A nanobody against an EVE domain-containing protein from Microbacterium

The target, an EVE domain-containing protein from Microbacterium, had this sequence: MTGTSRSGADYWRGAGVILGWNPSLWDEWPGSYAAVVARVAEGAPFVTQWSVGARKEVEPGTDAWLLRQGGSYGLIGHGTVRTHPYQDVHFADSRRTASFVDVAFDELVIEADRVPRDVLEVVVPEVAWRFQFRSGNRIPPGPNQRLREVWADAARAPDEPRG

The starting binder was a nanobody (VHH) with this sequence: DVQLVESGGGLVQPGGSLRLSCAASGFTFSSYDMGWFRQAPGKEREFIGSINAGDDSTFYAVSEKGRFTISRDNSKNTLYLQMNSLRPEDTAVYYCAAVRISPGRIFPYWGQGTLVTVSS

The two are predicted to dock like this:
Amino acid sequence: MTGTSRSGADYWRGAGVILGWNPSLWDEWPGSYAAVVARVAEGAPFVTQWSVGARKEVEPGTDAWLLRQGGSYGLIGHGTVRTHPYQDVHFADSRRTASFVDVAFDELVIEADRVPRDVLEVVVPEVAWRFQFRSGNRIPPGPNQRLREVWADAARAPDEPRG
Amino acid sequence: DVQLVESGGGLVQPGGSLRLSCAASGFTFSSYDMGWFRQAPGKEREFIGSINAGDDSTFYAVSEKGRFTISRDNSKNTLYLQMNSLRPEDTAVYYCAAVRISPGRIFPYWGQGTLVTVSS
């Protein structure tokens, strides 16, 4: 075994990966997205596969961020990568393959409760939020830690008292 | 309530400089992340840069780095955008935004905008 080392694990330690979802291109959640949101809110993570583009390496344990695209742009979910990337049939063309990971989504919100893209631009500006055309972009550890904090403050408690 | 009022826009020749101000009221100014955006005619609103509430560190969109400087004066509740080496493509309405994410509040506050025209 040559060329493979613990440097891949070090590269992903504390980092995140952005997973894109455009509802106009794919909307085959079991039942509906809203139904999956409700199931996850009851405490059962939703495990599914998701494209990471052309990535050959993503470490299990990496934060996965579900980014809504195609309108009403913003973050709607958080999960954890469960596998290294594997090849599978491309969702749009069965003669092609793409890299996928299994992701366990443990927090999902409806569109109205998203963290809007223009908020993300102000609070985590190191990420080029408007140029996330495909899944798989890495977020470095520093910005990723800030994104965790933003998400924790925004997504978990729409009904909590305001400061 | 929360108000953001931009000022300092106007007509300037190419190569010139302009300083925009954003006067804020109705919130604890130093606890908000602040940003500048602009919108040229017929285009989507574009992020210029931001300043962090905690340590006043700044970030700039790559295309704008080196020409624009963001700063703020917490004693005057005012955010600034210094723009140098202006070009005709900088013509736009400039907006400031204030963001503090907390339970039940995840949207930015916007000012009304100030028009910058770069033309000879």

The site comprised helical target residues from Arg117 to Val123 and from Val150 to Ala154, with nearby loops, and mixed valines with charged side chains. The binder met it with its framework and its three complementarity-determining regions (CDRs). Numbering runs sequentially along each chain and follows no antibody scheme.

Nothing was assayed, and all structures and effects on binding were computed. Each round was compared with the parent sequence, the best design up to that point.

Round 1 combined p.Asp33Arg in CDR1 with p.Gly104Ser in CDR3. Binder Asp33 had rested on target Val123, while Gly104 had grazed target Ala157 and Pro158. In complex with the target, the variant was predicted to have greatly reduced affinity. It could not be placed reliably, so no contacts explained the loss.

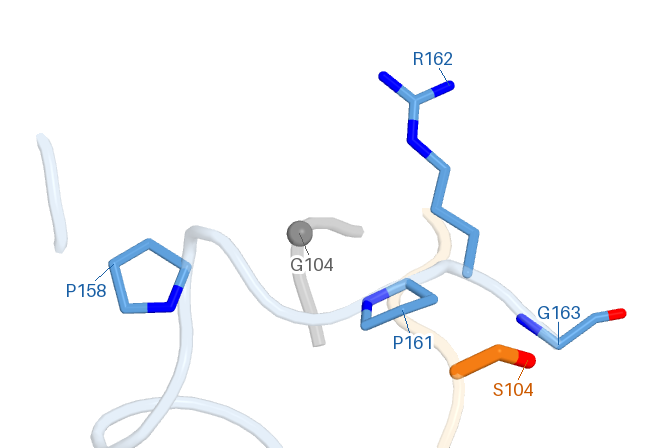
The p.Gly104Ser change, overlaid on the parent pose near target Pro158 and Arg162, with the old residue gray, the new one orange and the target's residues blue. Here and below, any dashes link polar atoms that lie close in one sampled model; the description keeps to bonds found in a majority of the models.

Round 2 made p.Ser50His in CDR2 and p.Val99Leu in CDR3. Both original residues had touched target Val122, and the valine also reached target Val123. The prediction was a probable impairment, and a large one. No dependable pose emerged, but both replacements were bigger and may have crowded target Val122.

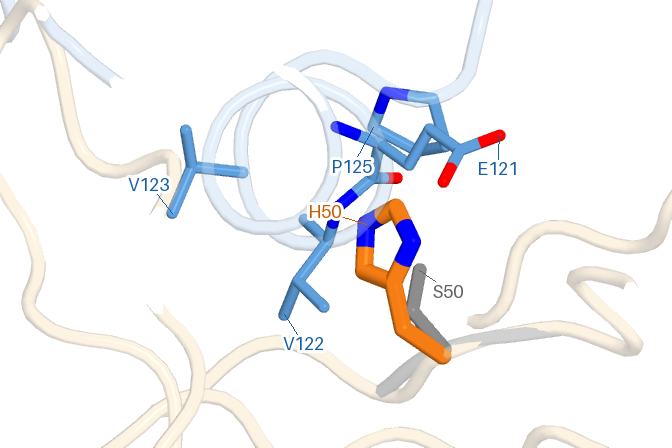
The p.Ser50His change, overlaid on the parent pose beside target Glu121, Val122, Val123 and Pro125.

Round 3 introduced p.Ile101Tyr and p.Ile106Asn, both in CDR3. Binder Ile101 had lain against target Val123, Val150 and Asp153, and Ile106 against target Ala154. The pair was computed to be strongly unfavorable for binding. The complex was left uncertain, though a bulky phenol and a polar amide were plausibly poor substitutes on a mostly aliphatic surface.

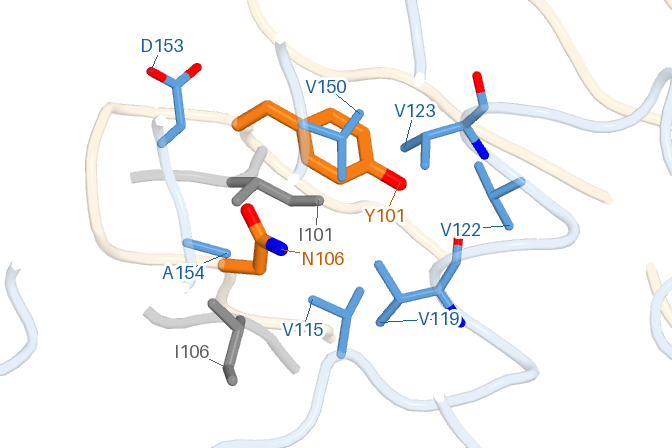
The p.Ile101Tyr and p.Ile106Asn changes, overlaid on the parent pose near target Val119, Val123, Val150 and Ala154.

Round 4 paired p.Met34Val in CDR1 with p.Ile106Phe. The methionine had brushed target Val122, and the isoleucine had met target Ala154. These were modelled as sharply affinity-reducing changes. Without a trustworthy pose the cause stayed open; a rigid ring, although hydrophobic, may not have fitted the isoleucine's space.

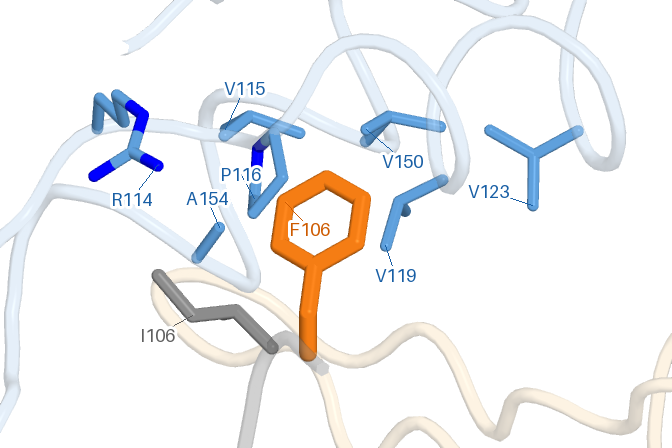
The p.Ile106Phe change, overlaid on the parent pose among target Val115, Val119 and Ala154.

Round 5 made p.Asp33Pro and, in CDR3, p.Pro108Leu. The aspartate had contacted target Val123, and the proline target Val119. The prediction was a probable improvement of large size, and the variant became the parent sequence. Each new residue kept its predecessor's partner. In this complex binder Ile106 touched target Val115 and Val119 as well as Ala154, and the backbone of binder Gly104 hydrogen-bonded to that of target Asp153 and Arg156. Leucine may have covered the valine better and let CDR3 settle, but the two changes were not tested separately.

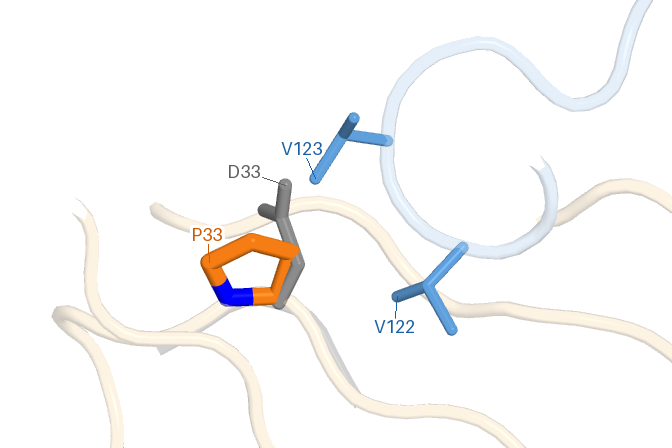
The p.Asp33Pro change beside target Val122 and Val123.

Round 6 combined p.Pro103Met and p.Ile106Asp in CDR3. The proline had leaned on target Arg156, and the isoleucine on target Val115, Val119 and Ala154. The combination was predicted to be highly unfavorable for binding. Binder Met103 touched target Arg156 and Ala157, and Leu108 reached target Asp118, but the new aspartate only skimmed target Arg162, and binder Gly104 lost its hydrogen bonds. A carboxylate is costly to bury among nonpolar groups, which may have displaced the loop.

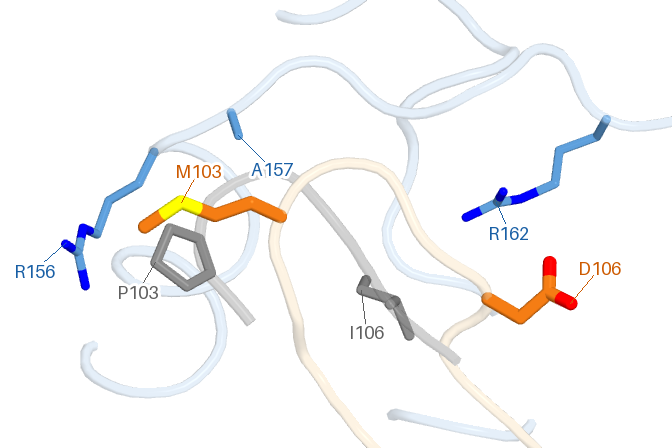
The p.Ile106Asp and p.Pro103Met changes near target Arg156, Ala157 and Arg162, with the parent overlaid on the new pose.

Round 7 introduced p.Gly104Phe and p.Ile106Asn. The glycine had bonded to the backbone of target Asp153 and Arg156, and the isoleucine had covered target Val115, Val119 and Ala154. The variant's computed affinity for the target fell steeply. Binder Phe104 lay on target Pro158 instead, and Asn106 found no lasting partner, although binder Leu108 gained target Asp118. The added contacts apparently could not repay the lost hydrogen bonding and burial.

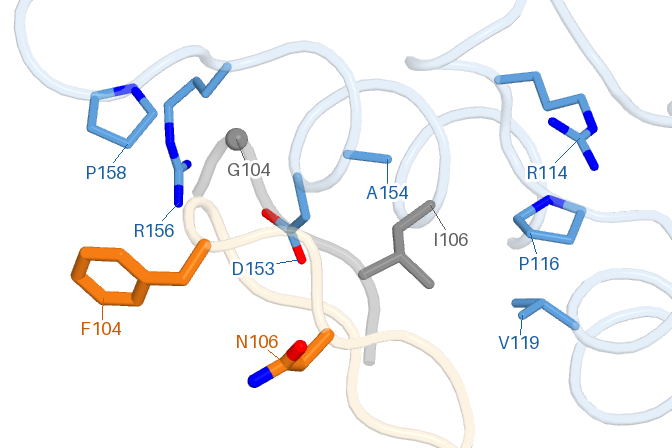
The p.Ile106Asn and p.Gly104Phe changes near target Val119, Asp153, Arg156 and Pro158.

Round 8 paired p.Gly104Phe with p.Ile106Asp, replacing the same backbone-bonded glycine and the isoleucine on the same nonpolar patch. Modelling indicated a probable severe impairment. No reliable arrangement was found, though the result fitted a need for a small residue at binder position 104, an aliphatic one at 106, or both.

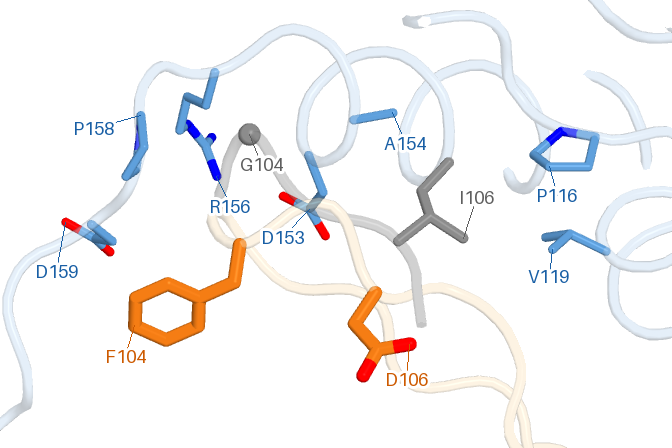
The p.Ile106Asp and p.Gly104Phe changes near target Val119, Ala154, Arg156 and Pro158.

Round 9 made p.Pro33Asp and p.Ile101Tyr. The proline had sat on target Val123, and the isoleucine on target Val150, Asp153 and Ala154. Together they were predicted to be very unfavorable for binding. The binder adopted a different pose, in which its Asp33 formed a salt bridge with target Arg130. Binder Tyr101 met target Tyr73, Arg130 and Phe133 and hydrogen-bonded to the arginine's backbone. These attractive-looking contacts seemingly did not make up for leaving the original arrangement.

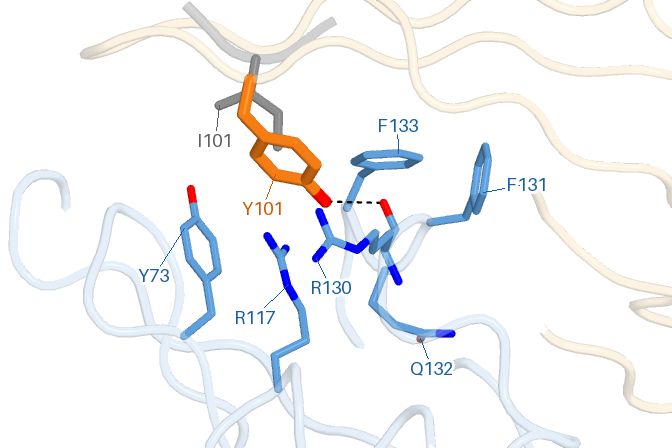
The p.Ile101Tyr change near target Tyr73, Arg130 and Phe133, with the parent overlaid on the new pose.

Round 10 combined p.Ile101Tyr with p.Leu108Gly. The isoleucine had touched target Val150, Asp153 and Ala154, and the leucine target Val119. In the modelled complex the changes were strongly affinity-reducing. The tyrosine kept target Val150 and Asp153 but not Ala154, the glycine scarcely reached target Val119, and binder Ile106 shifted from target Val115 to Val150. Removing the leucine side chain probably uncovered nonpolar surface, while the tyrosine may have disturbed nearby packing.

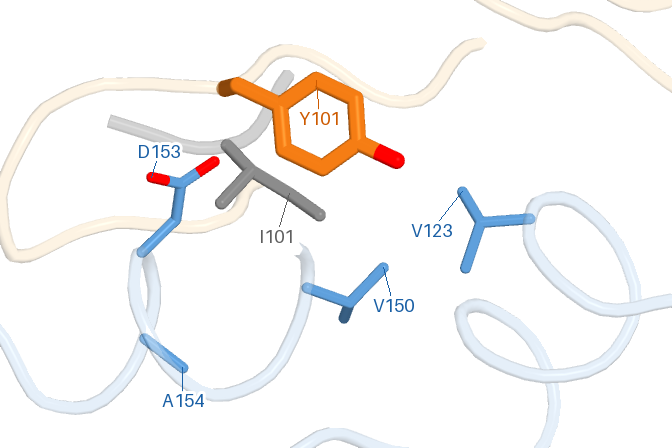
The p.Ile101Tyr change among target Val123, Val150, Asp153 and Ala154.

Round 11 introduced p.Pro33Phe and p.Gly104Leu. The proline had contacted target Val123, and the glycine the backbone of target Asp153 and Arg156. The prediction was a probable impairment, clear but smaller than the preceding losses. Binder Phe33 stayed on target Val123, Leu104 traded the hydrogen bonds for contact with target Pro158, and binder Pro103 left target Arg156. A side chain at binder position 104 may have held the two backbones apart.

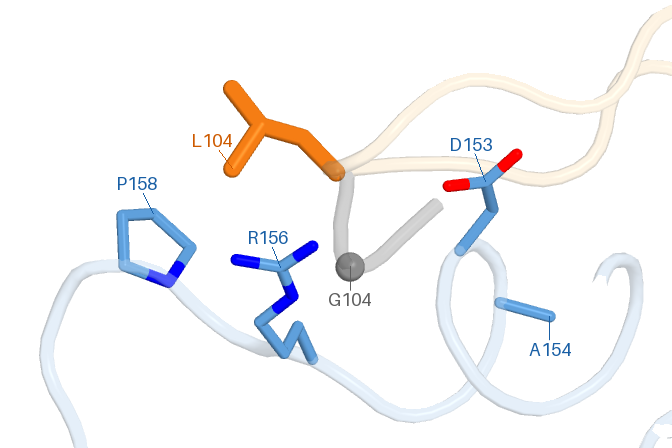
The p.Gly104Leu change near target Asp153, Ala154, Arg156 and Pro158.

Round 12 paired p.Phe59Val in CDR2 with p.Ile106Asp. The phenylalanine had lain over target Pro125 and Glu126, and the isoleucine over target Val115, Val119 and Ala154. The pair was computed to be deeply unfavorable for binding, and gave no credible pose. Because this aspartate had already accompanied large losses, the cost of removing the ring could not be judged.

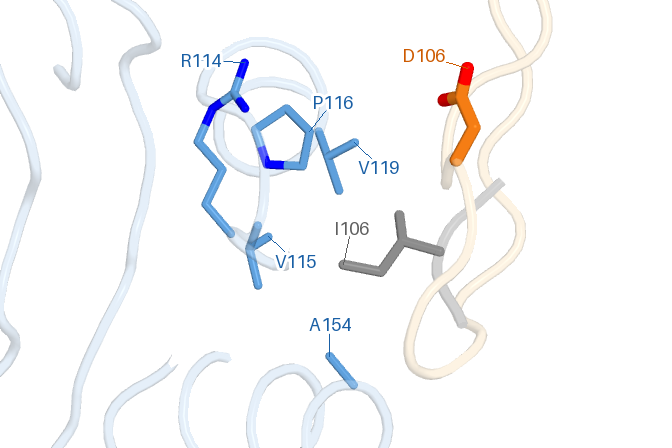
The p.Ile106Asp change, overlaid on the parent pose beside target Val115, Val119 and Ala154.

Round 13 made the adjacent CDR3 changes p.Ile101Trp and p.Ser102His. The isoleucine had engaged target Val150, Asp153 and Ala154, and the serine had lightly touched the latter two. The variant was predicted to lose much of its affinity. The tryptophan retained only target Asp153, the histidine had no stable contact, and target Arg156 parted from binder Pro103 and Gly104. The extra bulk probably pushed the loop off the helix.

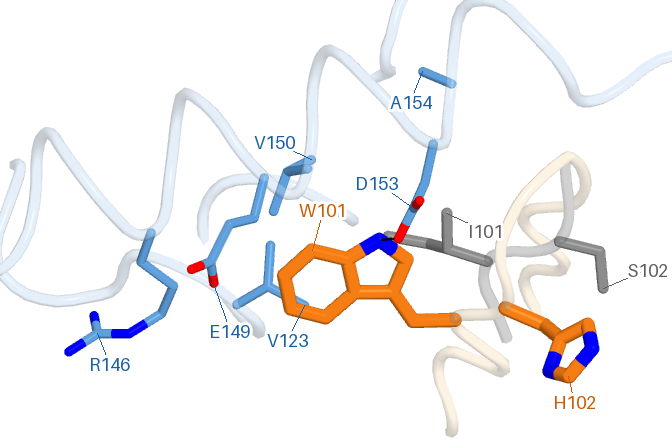
The p.Ile101Trp and p.Ser102His changes near target Val150, Asp153 and Ala154.

Round 14 combined p.Pro33Asp with p.Pro103Asp. These prolines had rested on target Val123 and Arg156, respectively. Modelling indicated a probable improvement, clear though not large, and the variant became the parent sequence. Binder Asp33 kept target Val123, Asp103 only grazed target Asp153 and Arg156, and binder Ile101 gained target Val119. A negative charge near the arginine, or a more flexible loop, may have helped, but no salt bridge to that arginine appeared and the contacts did not settle the cause.

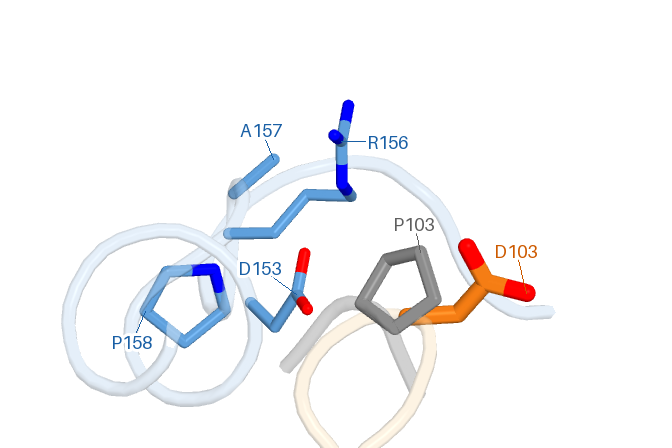
The p.Pro103Asp change near target Asp153, Arg156, Ala157 and Pro158.

Round 15 introduced p.Asp33Ile and p.Met34Val in CDR1. The aspartate had touched target Val123, and the methionine had just reached target Val122. The changes were predicted to be strongly unfavorable for binding. The new isoleucine contacted both valines, yet binder Phe47 and Ser50 lost target Val122, and binder Val99 lost target Val119. Position 34 usually points into a nanobody's core, so either change could have shifted the surrounding interface.

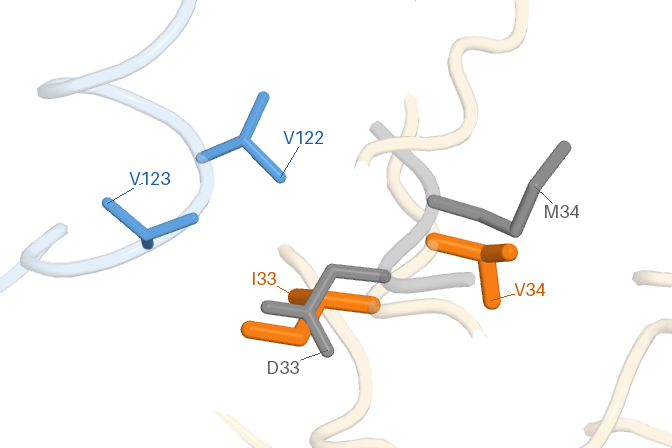
The p.Asp33Ile and p.Met34Val changes beside target Val122 and Val123.

Round 16 paired p.Gly104Phe with p.Leu108Gly. The glycine had bonded to the backbone of target Asp153, and the leucine had covered target Val119. For the binder in complex, the computed effect was a large reduction in affinity. The pose changed, with binder Phe104 making a backbone hydrogen bond to target Asn22 and Gly108 faintly touching target Phe133. Altering two anchors at once probably left CDR3 unable to hold its site.

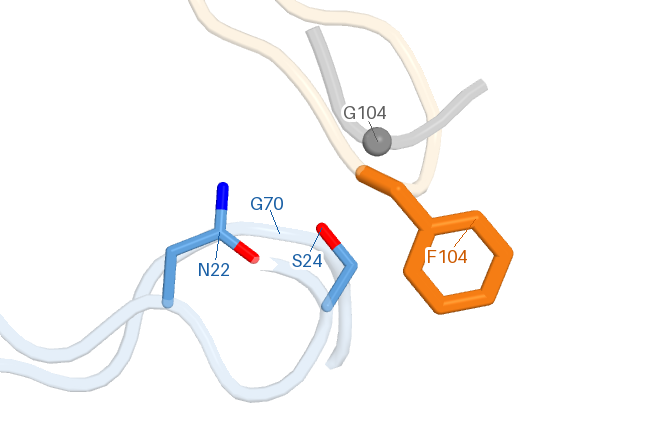
The p.Gly104Phe change near target Asn22, Ser24 and Gly70, with the parent overlaid on the new pose.

The best design overall came from round 14: DVQLVESGGGLVQPGGSLRLSCAASGFTFSSYDMGWFRQAPGKEREFIGSINAGDDSTFYAVSEKGRFTISRDNSKNTLYLQMNSLRPEDTAVYYCAAVRISDGRIFLYWGQGTLVTVSS

It differed from the start by p.Pro103Asp and p.Pro108Leu, position 33 having returned to aspartate. It was predicted to bind far better than the start, and its interface was modelled with confidence.

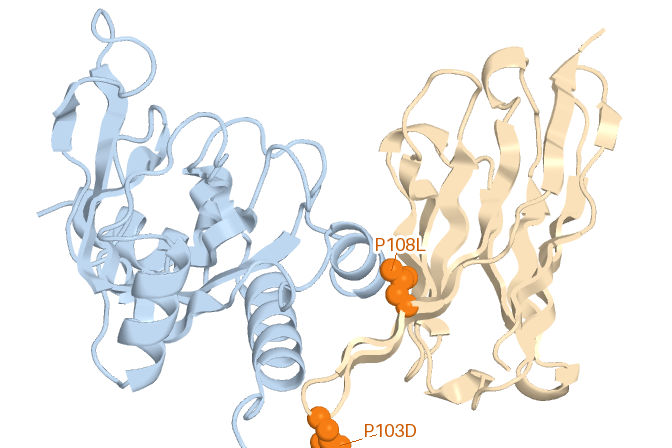
The whole final complex, with the target pale blue, the binder pale orange and the side chains that differ from the start as orange spheres.

Taken together, the predictions favored medium-sized aliphatic side chains in CDR3, laid across the target's helices. Binder Val99 covered target Val119, Val122 and Val123; binder Ile101 joined target Val119 to Val150, Asp153 and Ala154; binder Ile106 met target Val115, Val119 and Ala154; and binder Leu108 also closed on target Val119. They favored glycine at binder position 104, bonded to the backbone of target Asp153, and accommodated aspartate at binder positions 33 and 103. Around this center, the binder's small Ser50 hydrogen-bonded to the backbone of target Val122, its aromatic Phe37, Phe47, Phe59 and Trp110 lined the target stretch from Asp118 to Glu126, and its Glu44 paired with target Arg130. The framework contacts among these were never varied.

The predictions disfavored aromatic rings at binder positions 101 and 106, polar or charged residues at 106, the side chains tried at 104, glycine at 108, and added bulk facing target Val122 and Val123. Since every change was made alongside another, these preferences remained inferences, firmest where the same position recurred with different partners.